Q: The target is a TfuA-like core domain-containing protein from Methanomassiliicoccus: MTTFVYVGPSMPHEDACKILNAEYLPPVKRGDLQNIPDDVDTVVIIDGVLLNDAAVGHREILSLLKSGINVIGGGSMGALRAAELGSFGMKGLGRIYEEYKSGRVDGDDEVVLAYDPFSLAPLSEPLINFRLNLYEAVNNDVISKNVADEIISALKKVYYPHRTDKKFTEIVSLFLNEPECGSFLTYWNYNFKDYKNLDAKIILESLKK

The starting antibody Fv, numbered sequentially along its heavy (H:) and light (L:) chains, is: VH: EVQLVQSGPELKKPGASVKVSCKASGYTFTSYIINWVRQAPGQGLEWMGWIVTLTGKPTYADDFKGRFVFSLDTSVSTAYLQISSLKAEDTAVYYCERASRRSNWGQGTLVTVSS VL: DIQVTQSPSSLSASVGDRVTITCITSTDVNYFLNWYQQKPGKVPKLLISGASDLKPGVPSRFSGSGSGTDFTLTISSLQPEDVATYYCLQPNSASLTFGQGTKVEIK

The predicted pose of the binder on its target:
Amino acid sequence: MTTFVYVGPSMPHEDACKILNAEYLPPVKRGDLQNIPDDVDTVVIIDGVLLNDAAVGHREILSLLKSGINVIGGGSMGALRAAELGSFGMKGLGRIYEEYKSGRVDGDDEVVLAYDPFSLAPLSEPLINFRLNLYEAVNNDVISKNVADEIISALKKVYYPHRTDKKFTEIVSLFLNEPECGSFLTYWNYNFKDYKNLDAKIILESLKK
Amino acid sequence: EVQLVQSGPELKKPGASVKVSCKASGYTFTSYIINWVRQAPGQGLEWMGWIVTLTGKPTYADDFKGRFVFSLDTSVSTAYLQISSLKAEDTAVYYCERASRRSNWGQGTLVTVSS
Amino acid sequence: DIQVTQSPSSLSASVGDRVTITCITSTDVNYFLNWYQQKPGKVPKLLISGASDLKPGVPSRFSGSGSGTDFTLTISSLQPEDVATYYCLQPNSASLTFGQGTKVEIK
């Protein structure tokens, strides 16, 4: 029996295959789940095409669940769908899934990013990665909650393909003066975590025999 | 690949000035802090200060306020350290370092101040 | 300025020994302490950030612990390639401060 894993900007396929032997596919899009081969018993959704008419719908996932396929989500679109469809049997794993499940975050704007359609490499940073790292900075007393909230609010106003490391640095410099700005950016530069990648690892590790 | 390539060694007399360059490549220069670190012969690491590459605003350690000036040319992704009124005790290797998860260091620039 | 006192200044140990290096800061720096390794003739390398976050590619025999003012770098089983000077750095203030270094040698 075979596992399909839909992943792209969250983890390169060459890294993913070192963790779990599976069939690796690009970010899931509308229609992809309609013709799953009979030998597939598990479908993992990490990355997906999110906006407008191209996003995979709830009906496609519900159809897989009804046919007895184990459907697991996390990291990106998969986290959002797992939180939405948990009562229908979709399983969720990872920190981003827990944020959606708890209601601390909502909507697809948290996980949307620009990526190269051929290499699948990210071209922007998803809002959830900024949010979770800012929460960590607040918990560690590196910046105040108020400043972190202002930075998040400013990032939300930025069109998602332009949510880059440079844009983040620009926004931080508007809310912090020296030496606090340099101190915070030093912390950030040393300690930033890619939660989409970490969650992908958690999911793939959970499926090892 | 992230690289920080520094200018070559300098031999100077007391009272002269020196300008060390640190050319960055392989990343968005204005997204990361550049630290300057000194290491006198046989001695430990001393942090001299940092520069916020987006704004060009430096912060100096107390012992490095005055004769030490950080600057940038973002058009060529380069950070500079200028030391004026050189003293014998300024003899050291000077490093630039990009603050990052991997902490990328330049190869170091030996400045020798000798009569 | 925050003062950082590192101990010991040097040590000599056998291959396989457990090695412990400590840093004491003059004020509470929460978890914001980095550990660097500088091998002879080489540039420094970051091993650990945030007191305990082991950086990619660093062997698992290295670990960090502590919070507040007392921090420890541990090498669980010293290897020949670990001959180096180790520095702690507090990076979370208006300034950064290195410890004076600990030179580690093999007996």

A: All structures and binding effects here are computed predictions, not measurements.

Q: L:Tyr31 in CDR-L1 only grazes the target's Asn140. What does L:Tyr31 to Thr do?

A: The modelled interaction gets much stronger, and this variant becomes the parent sequence. Threonine hydrogen-bonds to Asn140 through both backbone and side chain. A short polar residue probably meets this amide more easily than a bulky ring.

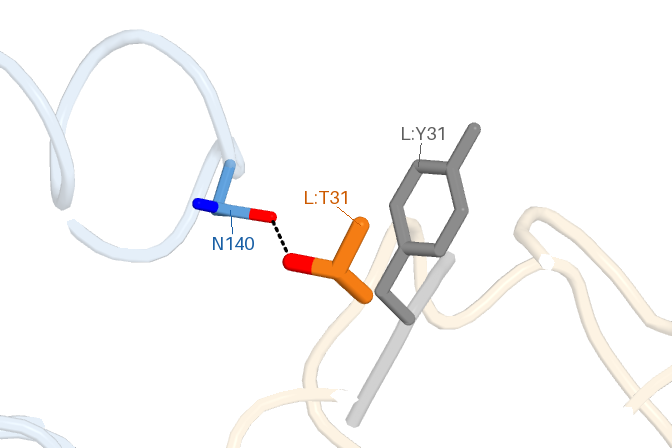
L:Tyr31 to Thr beside Asn140, with the old side chain gray, the new one orange and the target blue. Here and below, any dashes link polar atoms that lie close in one sampled model; the text goes by what most predictions agree on, which may be fewer bonds.

Q: What about H:Glu97 to Phe, L:Thr31 to Gln and L:Lys55 to Tyr together? The glutamate hydrogen-bonds to the target's Tyr190, the threonine bonds to Asn140, and the lysine brushes Tyr190.

A: This scores far below the parent sequence. Phenylalanine hardly reaches Tyr190, and the other two make no steady contact. Lost hydrogen bonds are the likely cost, though no single mutation can be blamed.

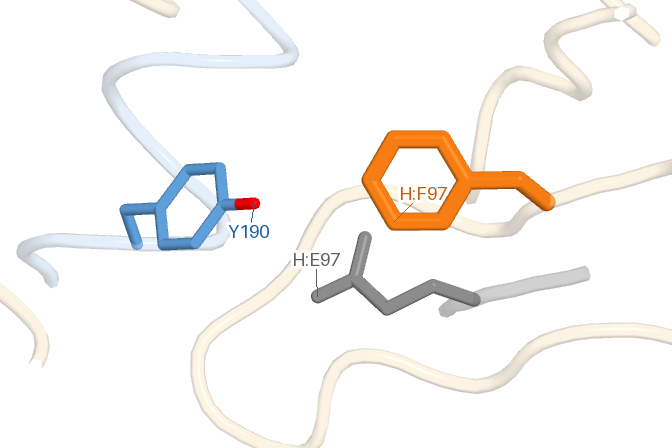
H:Glu97 to Phe beside Tyr190.

Q: H:Val52 in CDR-H2 skims Glu178, Gly182 and Leu185, L:Thr31 bonds to Asn140, and L:Ala94 rests on Pro179. How do H:Val52 to Tyr, L:Thr31 to Tyr and L:Ala94 to Pro fare?

A: They are predicted to be very damaging. No reliable binding arrangement emerges, so contacts cannot explain why, although the variant does undo the favorable threonine.

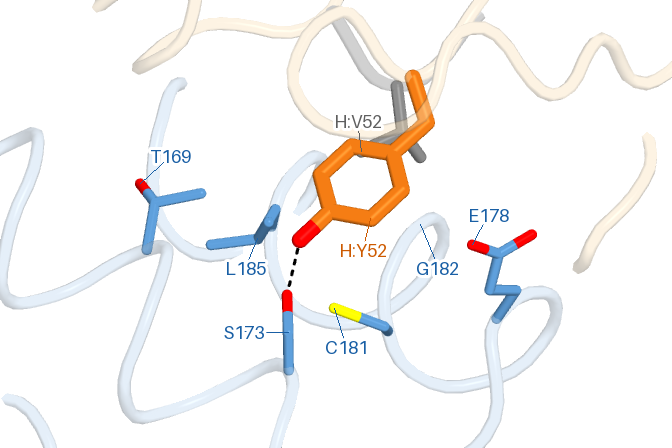
H:Val52 to Tyr near Ser173, Glu178, Gly182 and Leu185.

Q: And H:Val52 to Arg alone, at that same lightly touching position?

A: The modelled interaction gets weaker. Arginine forms a salt bridge with Glu178 and a hydrogen bond to Ser173, but bonds from H:Ile33 to Asn189 and from the L:Thr31 side chain to Asn140 disappear. Fitting the long side chain may shift the rest of the interface.

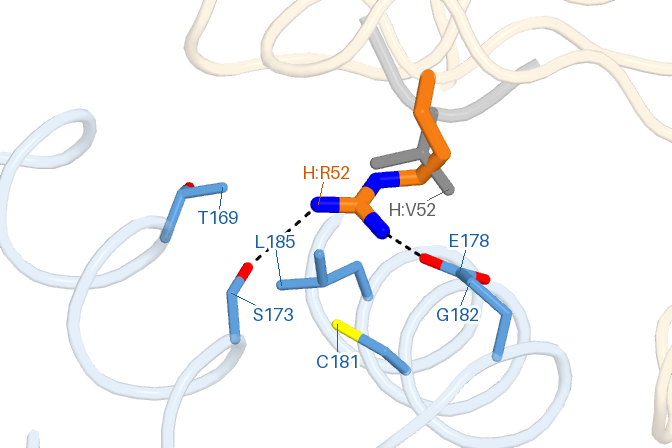
H:Val52 to Arg near Ser173 and Glu178.

Q: Suppose H:Val52 to Arg comes with H:Ser100 to Thr and L:Pro91 to Ile? The serine grazes Asn189 and Tyr190, and the proline has no steady contact.

A: That scores above the parent sequence, and all three are carried forward. Arginine makes the same bonds, threonine stays marginal, and isoleucine lies against Thr186 and Tyr190. Since arginine alone scores lower, its companions appear to matter, plausibly through this added hydrophobic packing.

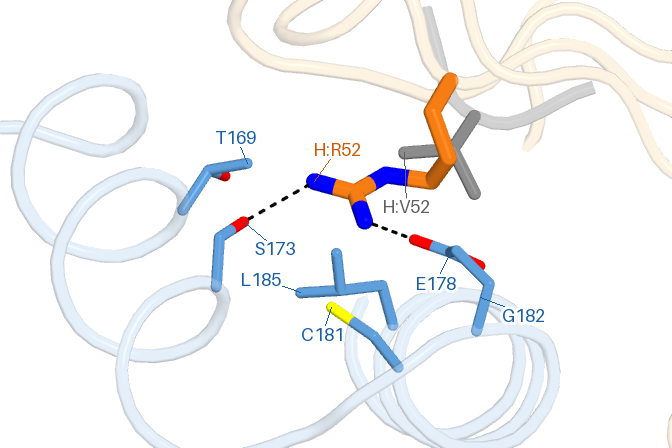
H:Val52 to Arg, in the triple variant, near Ser173 and Glu178.

Q: H:Arg102, L:Ser52 and L:Asn92 have no steady target contacts. What follows from H:Arg102 to Tyr, L:Ser52 to Asp and L:Asn92 to Tyr?

A: The set is predicted to be advantageous and joins the parent sequence. Only L:Tyr92 reaches the target, just brushing Ser183, while the neighboring CDR-H3 residue H:Arg101 gains packing on Tyr190 and Phe192. The benefit may be indirect, through loop positioning.

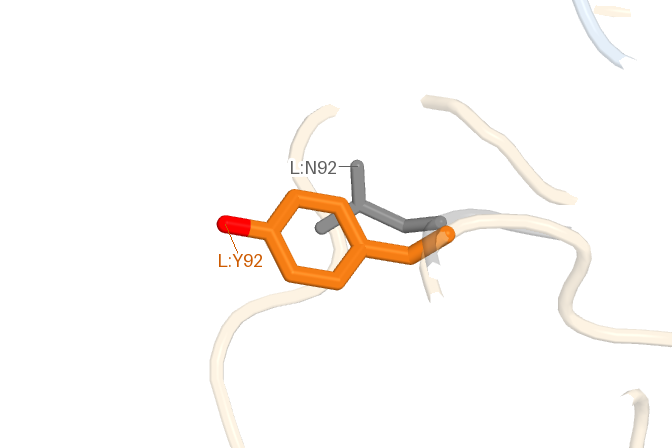
L:Asn92 to Tyr, with no target residue close enough to be drawn.

Q: Framework residue L:Ser49 lies against Tyr190 and hydrogen-bonds to its backbone and to Asn191. What does L:Ser49 to Gly do?

A: It scores below the parent sequence. Glycine keeps only a faint contact with Asn191, and L:Leu46 also leaves Tyr190. The serine hydroxyl seems to secure this end of the target helix.

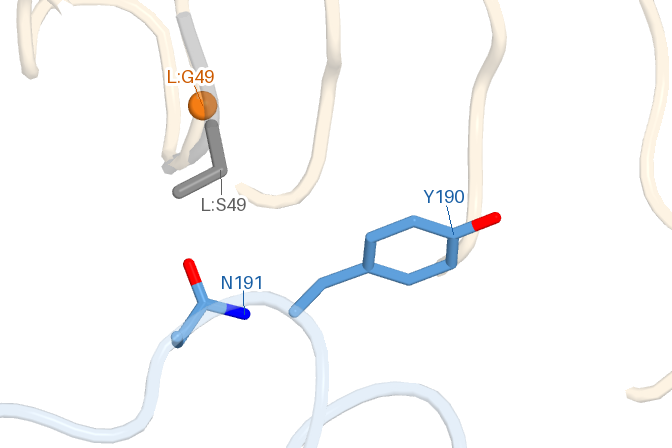
L:Ser49 to Gly beside Tyr190 and Asn191.

Q: H:Trp50 in CDR-H2 covers Gly182 and Ser183. How does H:Trp50 to Ser fare?

A: The modelled interaction gets much weaker. Serine makes no steady contact. These small target residues leave a flat patch of helix that a broad ring can cover, and serine probably leaves a gap.

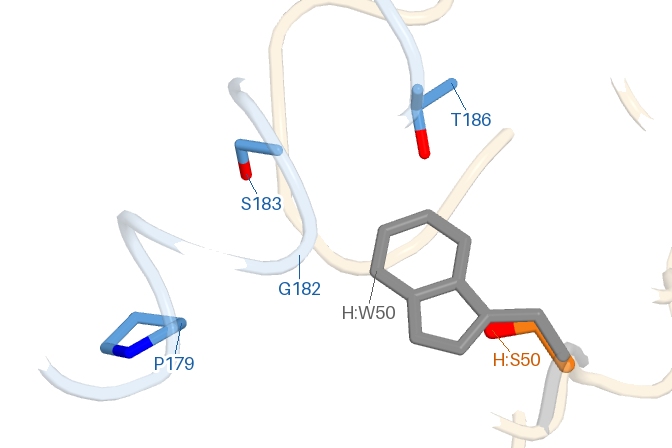
H:Trp50 to Ser near Pro179, Gly182, Ser183 and Thr186.

Q: H:Arg52 now pairs with Glu178, bonds to Ser173 and leans on Leu185. What about H:Arg52 to Ser?

A: It is predicted to be damaging. Serine barely reaches Glu178, lacking both the length and the charge. Arginine therefore seems useful in this parent sequence, although it scores below valine in the earlier setting.

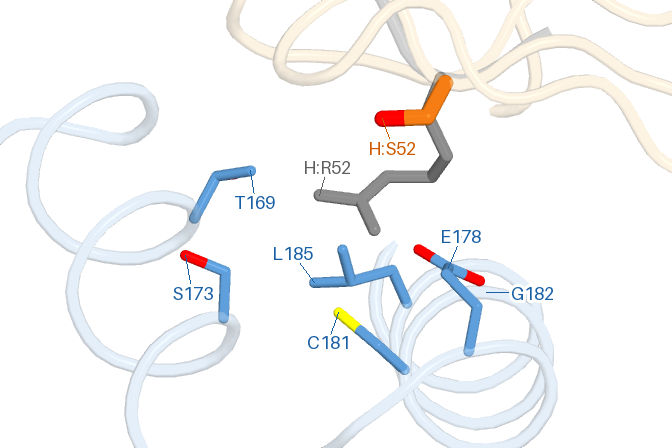
H:Arg52 to Ser near Ser173, Glu178 and Leu185.

Q: Take H:Arg52 to Val, L:Phe32 to Gln and L:Ile91 to Pro. Besides arginine's contacts, this involves phenylalanine's packing on Asn140, Val142 and Tyr187, and isoleucine's on Thr186 and Tyr190.

A: The variant scores far below the parent sequence. Valine loses the salt bridge, and proline retains only Tyr190. Glutamine keeps Tyr187 and bonds to Asn191 but gives up Asn140 and Val142. One new bond apparently cannot offset the combined losses.

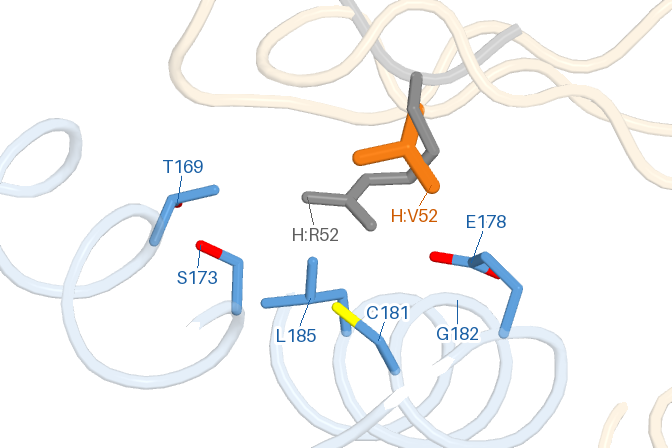
H:Arg52 to Val near Ser173, Glu178 and Leu185.

Q: H:Ser31 in CDR-H1 nestles against Asp165 and Lys166, hydrogen-bonding to the Lys166 backbone and, through its own backbone, to Thr169. What happens with H:Ser31 to Phe?

A: The prediction is severely damaging. Phenylalanine touches only Lys166, both bonds vanish, and H:Thr28 and H:Tyr32 lose packing too. The ring probably pushes the loop off this helix.

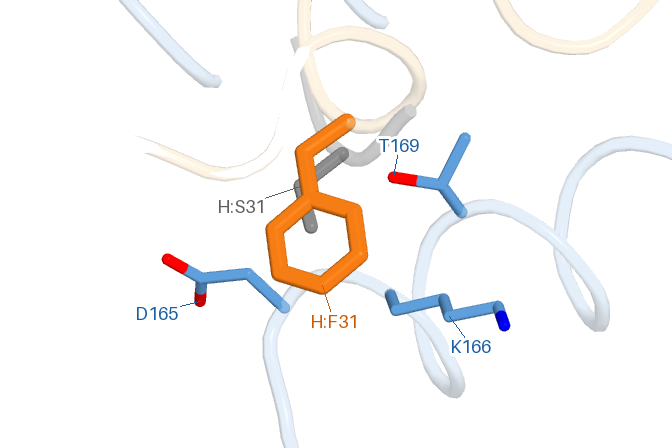
H:Ser31 to Phe beside Asp165, Lys166 and Thr169.

Q: How about H:Arg52 to Lys, H:Glu97 to Asp and H:Arg101 to Phe? The first residue pairs with Glu178, the second bonds to Tyr190, and the third bonds backbone to backbone with Asn189 while touching Tyr190 and Phe192.

A: Together they score far below the parent sequence. The complex cannot be modelled with confidence, so the cause is unclear, even though two of the mutations preserve charge.

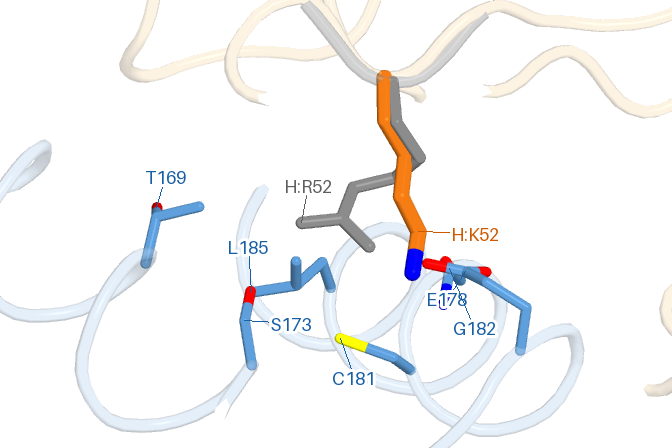
H:Arg52 to Lys near Ser173 and Glu178, with the variant laid onto the parent's pose.

Q: L:Asp53 in CDR-L2 makes glancing contact with Lys193. What does L:Asp53 to Leu do?

A: It is predicted to be tolerated, scoring about the same, and is not kept. Leucine lies along Lys193, perhaps trading a weak charge attraction for similarly modest packing.

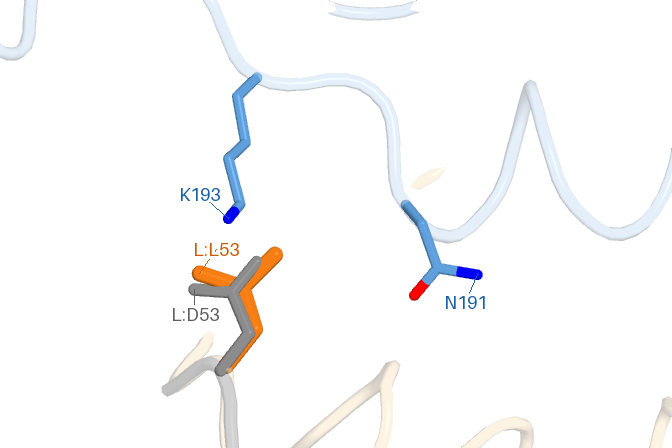
L:Asp53 to Leu near Asn191 and Lys193.

Q: And H:Arg101 to Gln alone, where arginine bonds to the Asn189 backbone and rests on Tyr190 and Phe192?

A: The modelled interaction gets weaker. Glutamine keeps the Asn189 and Tyr190 contacts but swaps packing on Phe192 for a hydrogen bond to its backbone. Arginine's longer, charged side chain may suit these aromatic neighbors better.

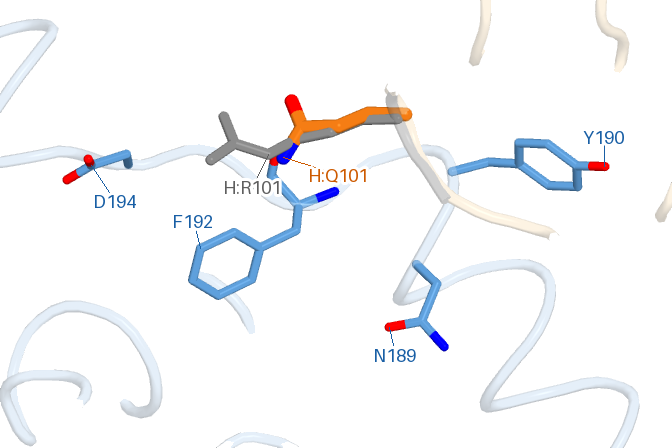
H:Arg101 to Gln near Asn189, Tyr190, Phe192 and Asp194.

Q: H:Tyr32 bonds to Asp165 and packs against it and Asn189, while L:Asn34 grazes Tyr190 and L:Ser93 grazes Ser183. What comes of H:Tyr32 to His, L:Asn34 to Phe and L:Ser93 to Leu?

A: This is predicted to be very damaging. Histidine loses Asp165, and leucine stays marginal. Phenylalanine packs against Tyr190, but H:Asn35 loses its bond to that residue. Crowding there and a loosened CDR-H1 may both contribute.

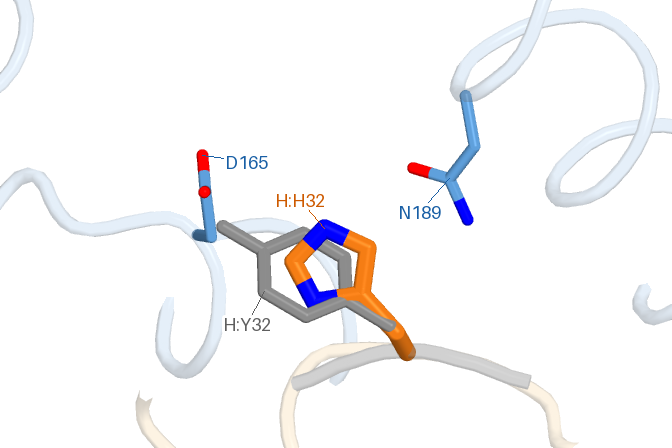
H:Tyr32 to His beside Asp165 and Asn189.

Q: What about H:Leu54 to Ala, L:Phe32 to Leu and L:Gly50 to Arg? The leucine covers Thr169 and Glu170, the phenylalanine covers Asn140, Val142 and Tyr187, and the glycine backbone bonds to Asn191.

A: The variant scores below the parent sequence. Alanine scarcely meets Thr169, and the new leucine loses Asn140. Arginine gains a salt bridge to Glu136 but approaches the positive Lys193. Reduced packing and repulsion could together outweigh that gain.

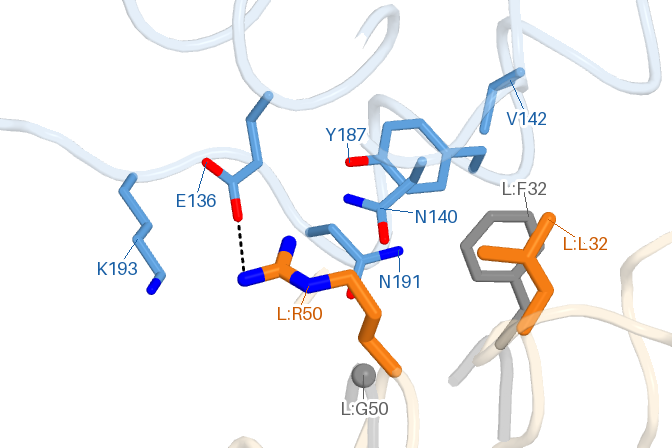
L:Gly50 to Arg and L:Phe32 to Leu near Glu136, Asn140, Val142, Tyr187, Asn191 and Lys193.

Q: L:Lys55 in CDR-L2 hydrogen-bonds to the Tyr190 backbone. How does L:Lys55 to Tyr fare alone?

A: The modelled interaction gets weaker. Tyrosine makes no steady contact, L:Leu46 and L:Ser49 stop packing on Tyr190, and the serine's bond to Asn191 breaks. The flexible lysine probably reaches a backbone carbonyl that a rigid ring cannot.

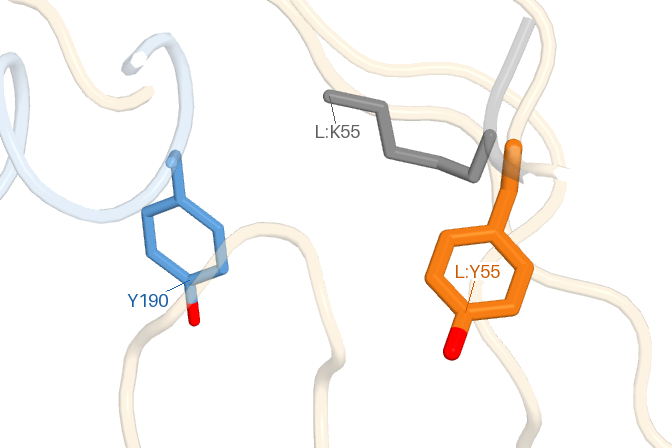
L:Lys55 to Tyr beside Tyr190.

Q: Which design is best overall?

A: The one carrying L:Tyr31 to Thr, H:Val52 to Arg, H:Ser100 to Thr, L:Pro91 to Ile, H:Arg102 to Tyr, L:Ser52 to Asp and L:Asn92 to Tyr. It scores far above the start, with a confidently predicted interface.

Its sequence is: VH: EVQLVQSGPELKKPGASVKVSCKASGYTFTSYIINWVRQAPGQGLEWMGWIRTLTGKPTYADDFKGRFVFSLDTSVSTAYLQISSLKAEDTAVYYCERATRYSNWGQGTLVTVSS VL: DIQVTQSPSSLSASVGDRVTITCITSTDVNTFLNWYQQKPGKVPKLLISGADDLKPGVPSRFSGSGSGTDFTLTISSLQPEDVATYYCLQIYSASLTFGQGTKVEIK

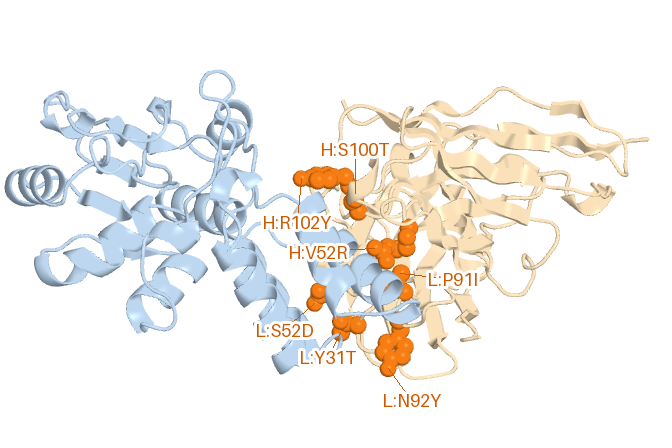
The final complex, target pale blue and binder pale orange, with side chains that differ from the start as orange spheres.

Q: What does this target want from a binder?

A: The predictions favor enclosing Tyr190 with both chains: hydrogen bonds from H:Asn35, H:Glu97, L:Ser49 and L:Lys55, and packing from H:Ala99, H:Arg101, L:Leu46 and L:Ile91. They favor a broad ring at H:Trp50 over Gly182 and Ser183, and small, polar H:Ser31 against Lys166 and Thr169. H:Arg52 suits Glu178, but only in a supportive sequence. Threonine is preferred to tyrosine at L:31, although its bonds to Asn140 do not persist in the final model.

H:Tyr32, H:Leu54 and L:Phe32 also look worth keeping, on evidence from combined mutations only, while L:53 accepts aspartate or leucine. The predictions argue against bulky rings in place of H:Ser31 or L:Lys55, against shrinking H:Trp50, L:Ser49 or H:Arg101, and against assuming that a new salt bridge will pay for contacts lost elsewhere.